# Lab notebook: a nanobody on the helical face of a UPF0033 domain

## The starting complex

The target was a UPF0033 domain-containing protein from unclassified Candidatus Rokubacteria, possibly one domain of a longer chain. The binder was a nanobody, a single antibody domain that usually grips its target through three loops, CDR1 to CDR3. Both are numbered sequentially along the chains shown.

Target sequence: MDSPHQVLDCRDELCPGPVIKVAKTLKTLGLNQVLEVHATDPGVVPDMEALAKQTGQQILEVVQEPDRTRILIRRLR

Starting nanobody: QVQLQESGGGLVQAGGSLRLSCAASGSSSEDNVMGWYRQAPGKQREFVAISLIIIGIYAGSVKGRFTISRDNAKNTVYLQMNSLEPEDTAVYYCNVDVGDYEYWGQGTQVTVSA

Here is the predicted structure of the unmutated complex.
């Protein structure tokens, strides 16, 4: 069974916009579904790591690209 | 309908401290995102701090000086402001995000004199 995959575009958004959007979007995902976040604010990575740790989710990958950061988060809870 | 009541603003000397409170009434949920934004004269409103679940997220200019905390039983968010500087002078607004709705307080003035 393929898990649904959702992309959330947070490019050009500053703290706290991306972390609020991710927290809301994770609640709408099913268990084991993956959210892909696109961001440009360098502070987004530590914010996502803190959110995932405190909520029991899993960071699968953080990919630094020339014009964005991609963060993959799997909902475990 | 959620209503917000801010308190704790006022006039303080540089280096001093203030504690802001914002009580939400009418609706409550542990899932609420509660926080503070501020607007100085002639500037855009800017982010200060939010309480997200059990973590605080802060603007870079206030990290280490401000601490957000939350009492879910009272549906109240607090902002402890230490080591205040004149550039912290602004109207501070409480913000509550409840699922599909976002609510703002009327604001409380914080003035930091040199």
């Amino acid at each position: 069974m393929d898990s649904p995959h959702q992309v959330l575009d947070c490019r050009d958004e500053l703290c706290p916009g991306p972390v609020i959007k991710v927290a809301k979007t994770l609640k709408t995902l099913g268990l084991n579904q993956v959210l892909e976040v696109h961001a440009t604010d360098p502070g987004v990575v530590p914010d996502m790591e803190a959110l995932a740790k405190q909520t029991g989710q899993q960071i699968l990958e953080v990919v630094q690209e020339p014009d964005r950061t991609r963060i993959l988060i799997r909902r475990l809870r | 309908q959620v209503q917000l009541q801010e308190s704790g603003g006022g006039l303080v000397q540089a280096g001093g401290s203030l504690r802001l409170s914002c009580a939400a009434s009418g609706s409550s949920s542990e899932d609420n995102v509660m926080g503070w934004y501020r607007q100085a004269p002639g500037k855009q409103r800017e982010f200060v701090a939010i309480s997200l679940i059990i973590i605080g997220i802060y603007a870079g200019s206030v990290k280490g000086r401000f601490t957000i905390s939350r009492d879910n039983a009272k549906n109240t968010v607090y902002l402890q402001m230490n080591s205040l500087e004149p550039e912290d002078t602004a109207v501070y607004y409480c913000n509550v995000d409840v699922g599909d709705y976002e609510y703002w307080g009327q604001g409380t003035q914080v003035t930091v004199s040199a």

No binding was measured here: the structures are models, and every verdict on binding is a computed judgment, drawn from how a structure prediction model rated the interface.

In the starting model, the nanobody lay across two helical stretches of the target, V19 to K27 and D47 to T55, with the loop residues C15 and P16 at one edge. CDR2 supplied most of the contact, through a run of greasy side chains. Binder I50 sat against target P16 and I20, L52 against V19, A23 and L51, I53 against T55, I54 against Q54, I55 against A50 and Q54, and I57 against D47. From CDR1, V33 covered I20 while D31 packed against K27 and formed a salt bridge with it. Framework residue F47 covered C15 and P16, and CDR3 contributed a salt bridge from D97 to target K24.

## The far end of CDR2

The first mutant carried G56->T. Binder G56 had no steady contact with the target. The edit was predicted to be helpful, and T56 entered the parent sequence. The backbone of T56 now hydrogen-bonded to target Q54, and neighboring I55 shifted from A50 to L51 and T55. Glycine is unusually flexible, so threonine may have helped by steadying this stretch.

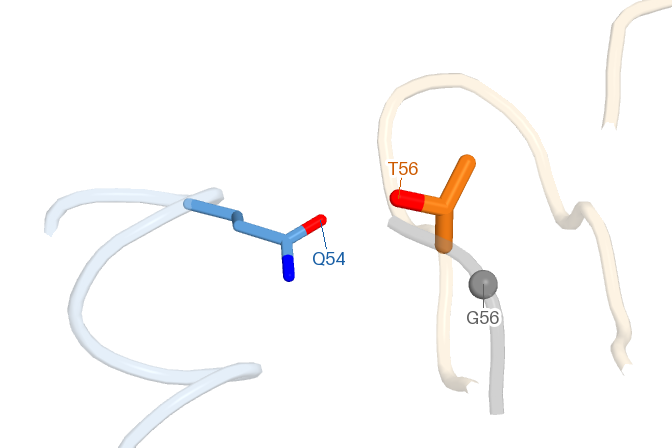
Close-up of G56->T, with the old side chain in gray, the new one in orange and target residue Q54 in blue. These views use one predicted model apiece and draw its polar contacts as dashes; the text goes by what most predictions agree on, which may be fewer bonds.

The next edit was I57->R. Binder I57 packed against target V19 and D47. This mutant scored below the parent sequence, which stayed unchanged. The model did not settle on a reliable placement, so there were no new contacts to read. Arginine could in principle have paired with the acidic D47, but a large charged group was probably a poor substitute for a greasy one beside V19.

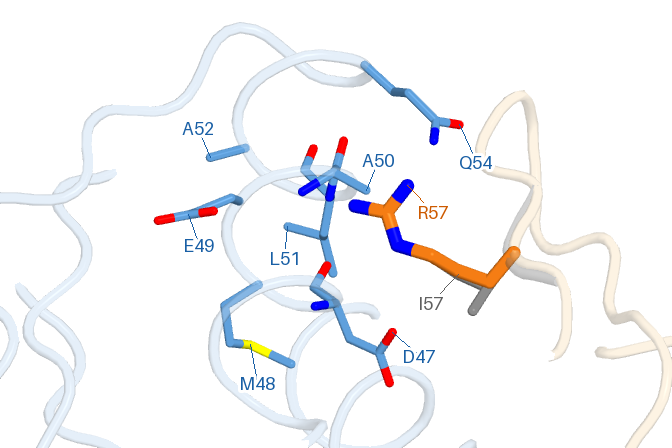
Close-up of I57->R, laid onto the earlier design's pose, with target residues D47 to A52 and Q54.

## CDR3 beside K24

D97->Q removed a negative charge from the binder. D97 had formed a salt bridge with target K24, while glutamine is neutral but still polar. The mutant ranked far higher than its parent, and Q97 was kept. Its only remaining contact was a light touch on I20. The contacts alone do not explain so large a gain; one possibility is that stripping water from the charged aspartate cost more than the salt bridge returned.

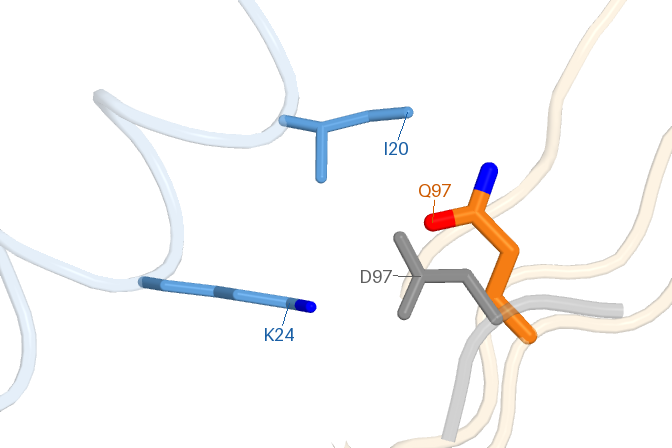
Close-up of D97->Q, with target residues I20 and K24.

## The middle of CDR2

I55->V trimmed one carbon from a side chain that packed against target L51 and T55. The edit was predicted to diminish binding, and isoleucine stayed. V55 still reached L51 but lost T55, while T56 gained a further hydrogen bond to Q54. The smaller side chain probably filled the site less well.

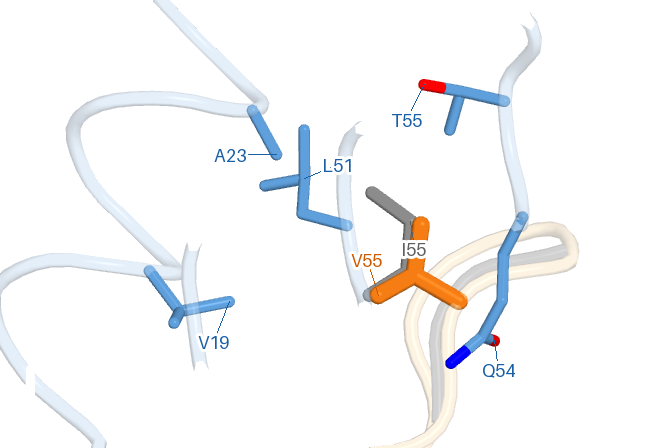
Close-up of I55->V, with target residues V19, A23, L51, Q54 and T55.

L52->Q put a polar group in the center of the loop. In the parent sequence of this stage, L52 only grazed target A23. The mutant ranked lower and was set aside. Q52 grazed both A23 and K27, and T56 again picked up an extra hydrogen bond to Q54. Those additions did not make up the difference, perhaps because glutamine's polar end gains little beside alanine.

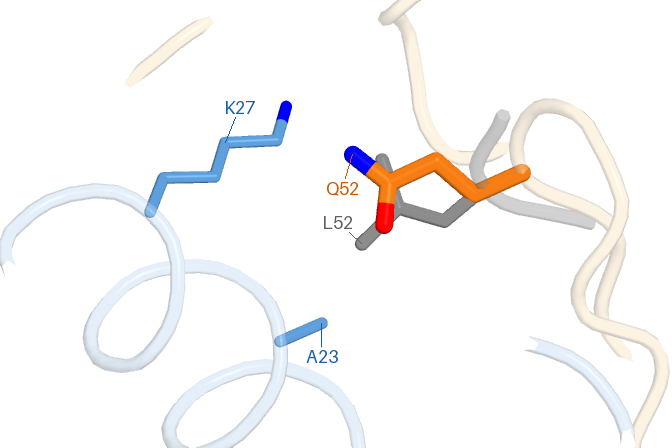
Close-up of L52->Q, with target residues A23 and K27.

I55->T returned to the residue resting on target L51 and T55, this time with a side chain close to valine in size but carrying a hydroxyl. It was predicted to be strongly harmful, and the parent sequence stood. No dependable pose emerged. Since valine had cost less at this position, polarity, and not just lost bulk, was the likely problem.

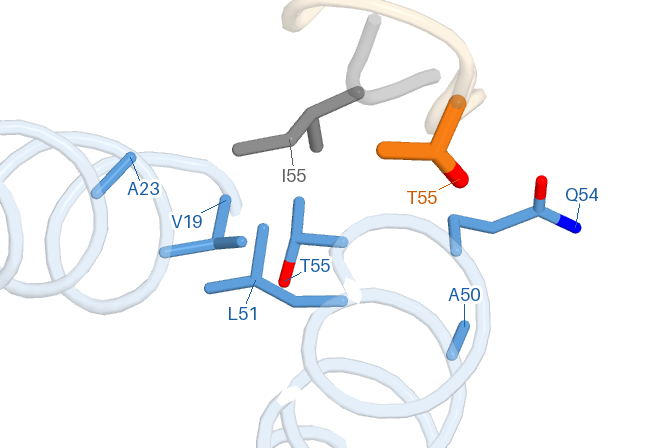
Close-up of I55->T, with target residues V19, A23, A50, L51, Q54 and T55.

I50->D swapped a greasy residue for an acidic one. Binder I50 packed against target P16 and I20. The mutant scored far below the parent sequence and was dropped. The model offered no trustworthy arrangement of the interface. A negative charge facing proline and isoleucine would lose its water and find no partner in either, which probably accounts for the drop.

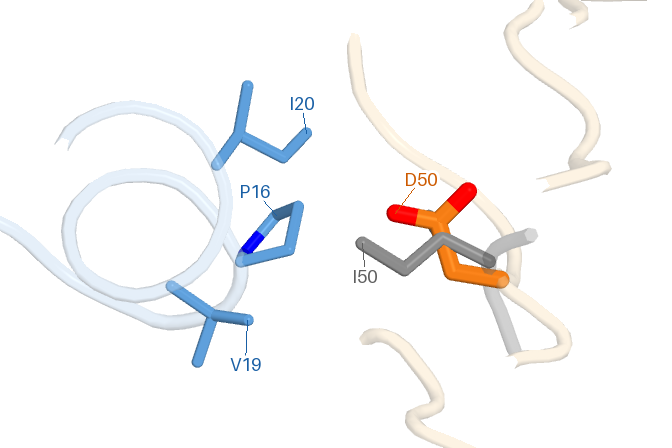
Close-up of I50->D, with target residues P16, V19 and I20.

I50->Q tested the same contacts, P16 and I20, with a side chain that was polar but uncharged. It too was predicted to diminish binding by a wide margin, so I50 remained. Once more the placement was too uncertain to interpret. Removing the charge had not rescued the position, which suggests that polarity itself was unwelcome there.

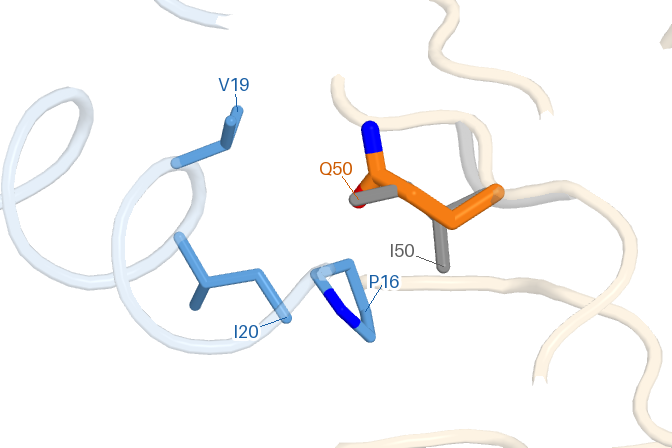
Close-up of I50->Q, with target residues P16, V19 and I20.

## CDR1 over I20

V33->M lengthened a greasy side chain that packed against target I20. The mutant ranked far lower, and valine was retained. M33 kept its contact with I20, but I50 of the binder lost its own. The longer methionine may have taken up room that I50 needed.

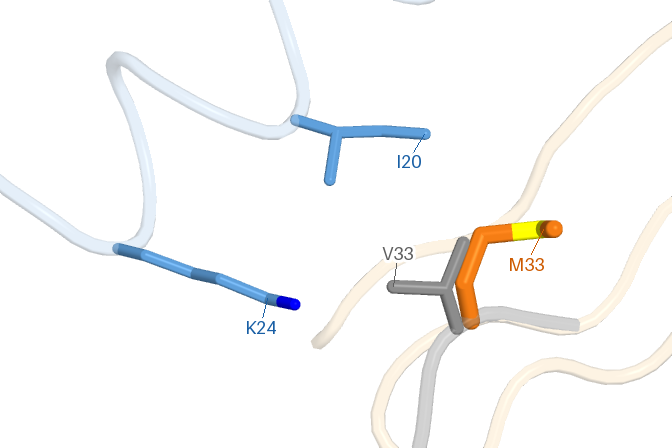
Close-up of V33->M, with target residues I20 and K24.

## Along CDR2 again

I54->L kept both size and greasiness while changing the side chain's shape. I54 packed against target T55. The edit was predicted to be harmful, and the parent sequence was left as it was. L54 made only faint contact with Q54 and T55, although framework residue Y37 now reached P16. Leucine branches at a different point from isoleucine, and that shape may have fit T55 less well.

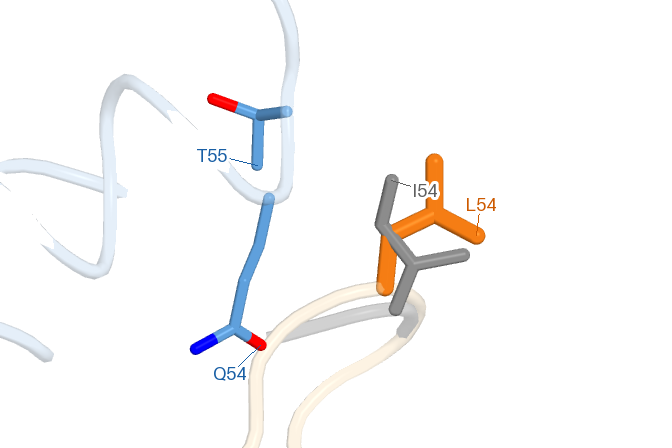
Close-up of I54->L, with target residues Q54 and T55.

T56->Y revisited the position where the binder's backbone hydrogen-bonded to target Q54. The mutant scored below its parent, so threonine stayed. The backbone bond survived and no new contact appeared. The large aromatic ring evidently found nothing to rest on, but the contacts do not show why it was worse than neutral.

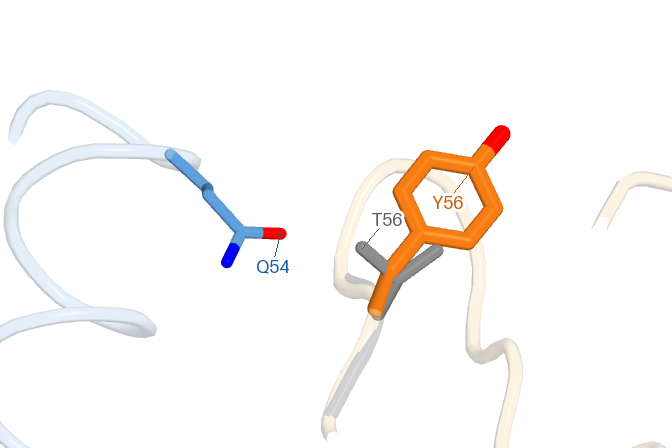
Close-up of T56->Y, with target residue Q54.

I55->M offered a longer, more flexible greasy side chain in place of the one on target L51 and T55. It was predicted to be harmful, and by a large margin; I55 stayed. Yet M55 touched more of the target: V19, L51, Q54 and T55. Y37 also reached P16, and Q97 hydrogen-bonded to K24, while I57 lost D47. That single loss hardly explains the size of the drop, and the contacts leave the result largely open.

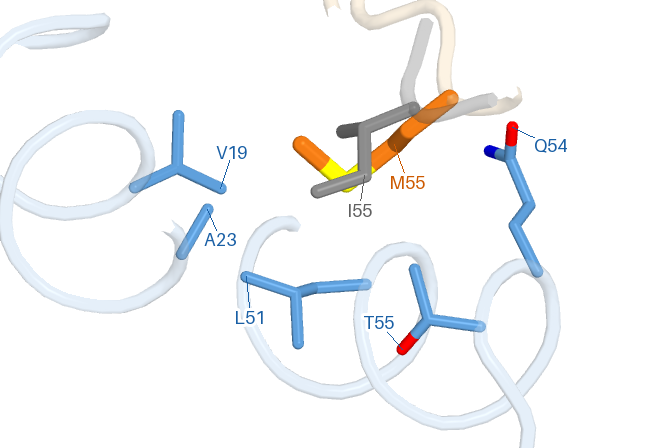
Close-up of I55->M, with target residues V19, A23, L51, Q54 and T55.

I50->W kept position 50 greasy but made it much larger. The isoleucine there packed against target P16 and I20. This mutant ranked far below the parent sequence and was not carried forward. No pose was firm enough to read. Tryptophan was probably too big for the space.

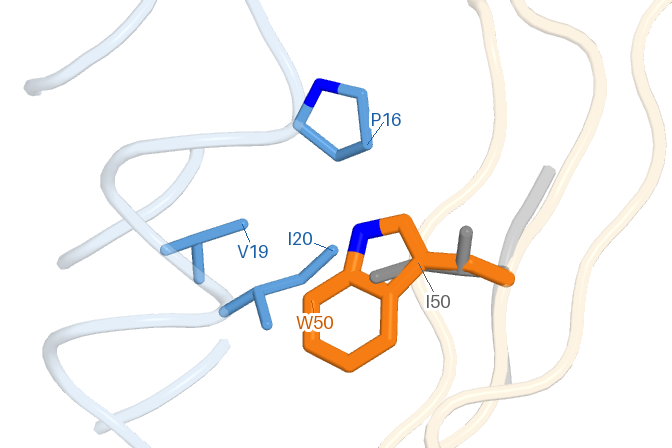
Close-up of I50->W, with target residues P16, V19 and I20.

L52->I exchanged one greasy side chain for another of equal size. L52 still only grazed target A23. The edit was predicted to boost binding, and I52 joined the parent sequence. It packed against A23 and K24, while Y37 settled on P16 and I50 added V19. The branching of isoleucine probably suited this spot better than that of leucine.

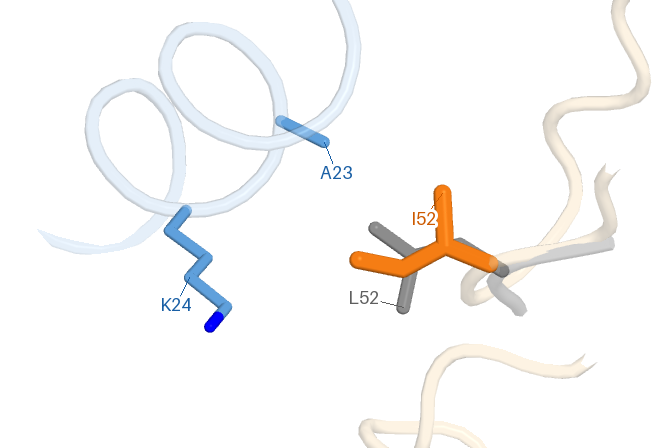
Close-up of L52->I, with target residues A23 and K24.

I54->G removed the whole side chain that packed against target T55. The mutant scored lower, and I54 was kept. G54 merely brushed Q54. T56 gained an extra hydrogen bond to Q54, but Y37 lost P16 and I50 lost V19. Losing a greasy side chain and adding flexibility would both be expected to hurt.

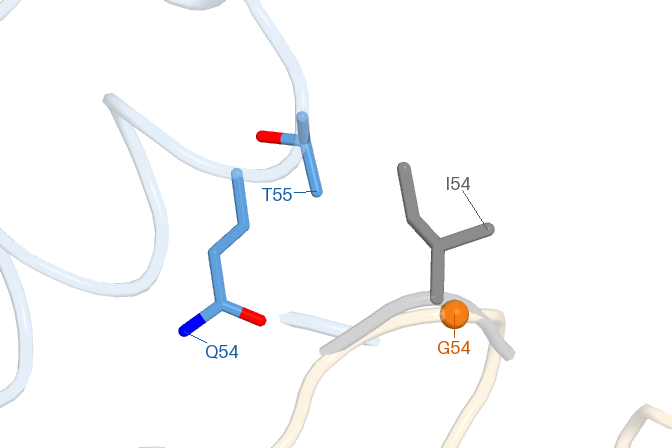
Close-up of I54->G, with target residues Q54 and T55.

I53->L made another same-size swap, at a residue that now packed against target K27. It was predicted to be harmless, with a rank about level with the parent sequence, which was left unchanged. L53 packed against K27 just as I53 had. Either side chain could apparently cover the lysine's carbon chain.

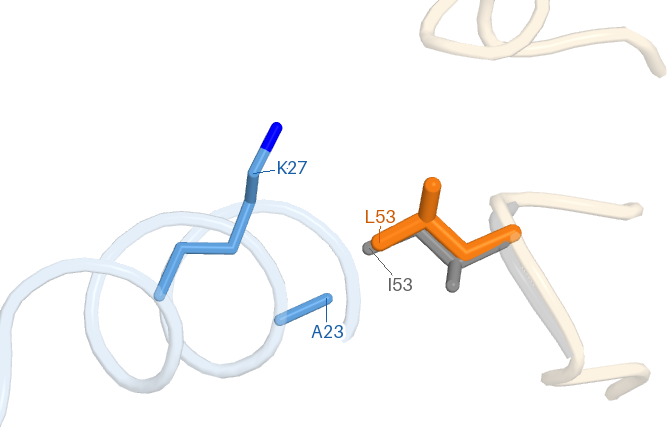
Close-up of I53->L, with target residues A23 and K27.

I50->Y placed an aromatic ring with a hydroxyl where isoleucine packed against target P16, V19 and I20. Predicted binding fell sharply, and the isoleucine stayed. Y50 held on to P16 and I20 but not V19, and Y37 came away from P16. The ring's bulk probably disturbed the close packing around it.

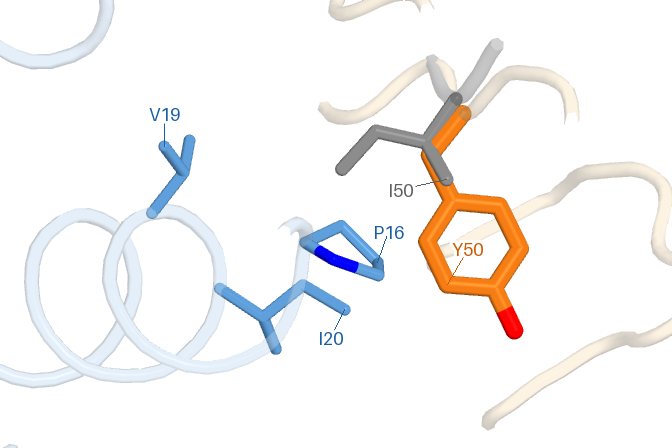
Close-up of I50->Y, with target residues P16, V19 and I20.

I55->Y tried a similar enlargement where isoleucine packed against target A23, L51 and T55. The mutant ranked far lower, and the parent sequence stood. Y55 reached V19, A50, L51 and Q54, and its side chain hydrogen-bonded to the backbone of D47. Meanwhile I50 lost V19 and I54 lost T55. The larger ring may have gained its contacts at its neighbors' expense.

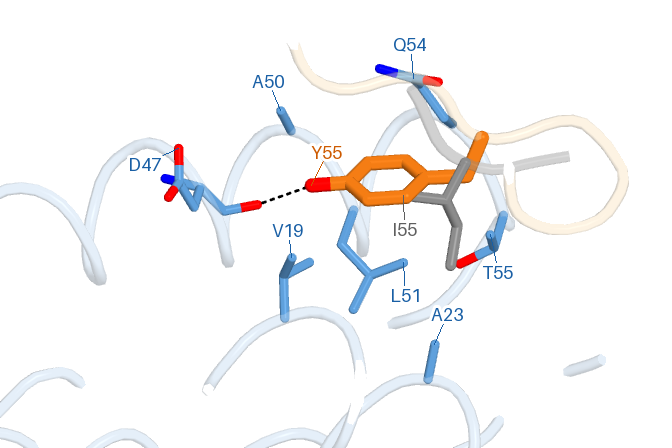
Close-up of I55->Y, with target residues V19, A23, D47, A50, L51, Q54 and T55.

## The finished design

The best design overall was the parent sequence carrying G56->T, D97->Q and L52->I. It ranked far above the starting nanobody, and its modeled interface was confident.

Final nanobody: QVQLQESGGGLVQAGGSLRLSCAASGSSSEDNVMGWYRQAPGKQREFVAISIIIITIYAGSVKGRFTISRDNAKNTVYLQMNSLEPEDTAVYYCNVQVGDYEYWGQGTQVTVSA

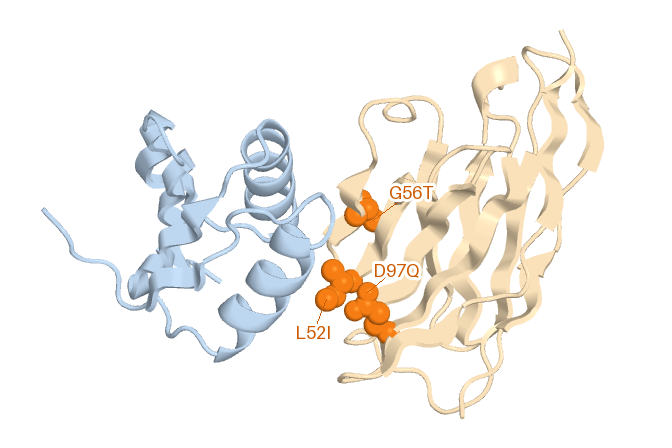
The whole final complex, with the target in pale blue, the binder in pale orange and the side chains that differ from the start as orange spheres.

## What this target wants from a binder

The predictions favor a compact, greasy CDR2 laid across the two helical stretches. Position 50, over P16, V19 and I20, looks strictest: acidic, polar and large aromatic replacements all ranked far below isoleucine. Position 55, near A23, L51 and T55, also favors isoleucine. Valine was predicted to cost something, while threonine, methionine and tyrosine cost much more, even where contacts increased.

Isoleucine is also favored at 52, above leucine, with glutamine below leucine, and at 54, above leucine and glycine. Position 53, on K27, accepts isoleucine or leucine. At 57, arginine scored below isoleucine, though no other replacement was tried. At 56, threonine ranked above both glycine and tyrosine, with a backbone hydrogen bond to Q54.

Outside CDR2, valine at 33 suits I20 better than methionine does. Near K24, neutral glutamine at 97 ranked far above aspartate, so a salt bridge there is not worth keeping for its own sake. The D31 pairing with K27 and the packing of F47 on C15 and P16 persisted, but neither residue was varied, so their worth remains untested.

What to avoid, on these predictions, is polarity or extra bulk in the middle of CDR2, and counting contacts as though more were always better.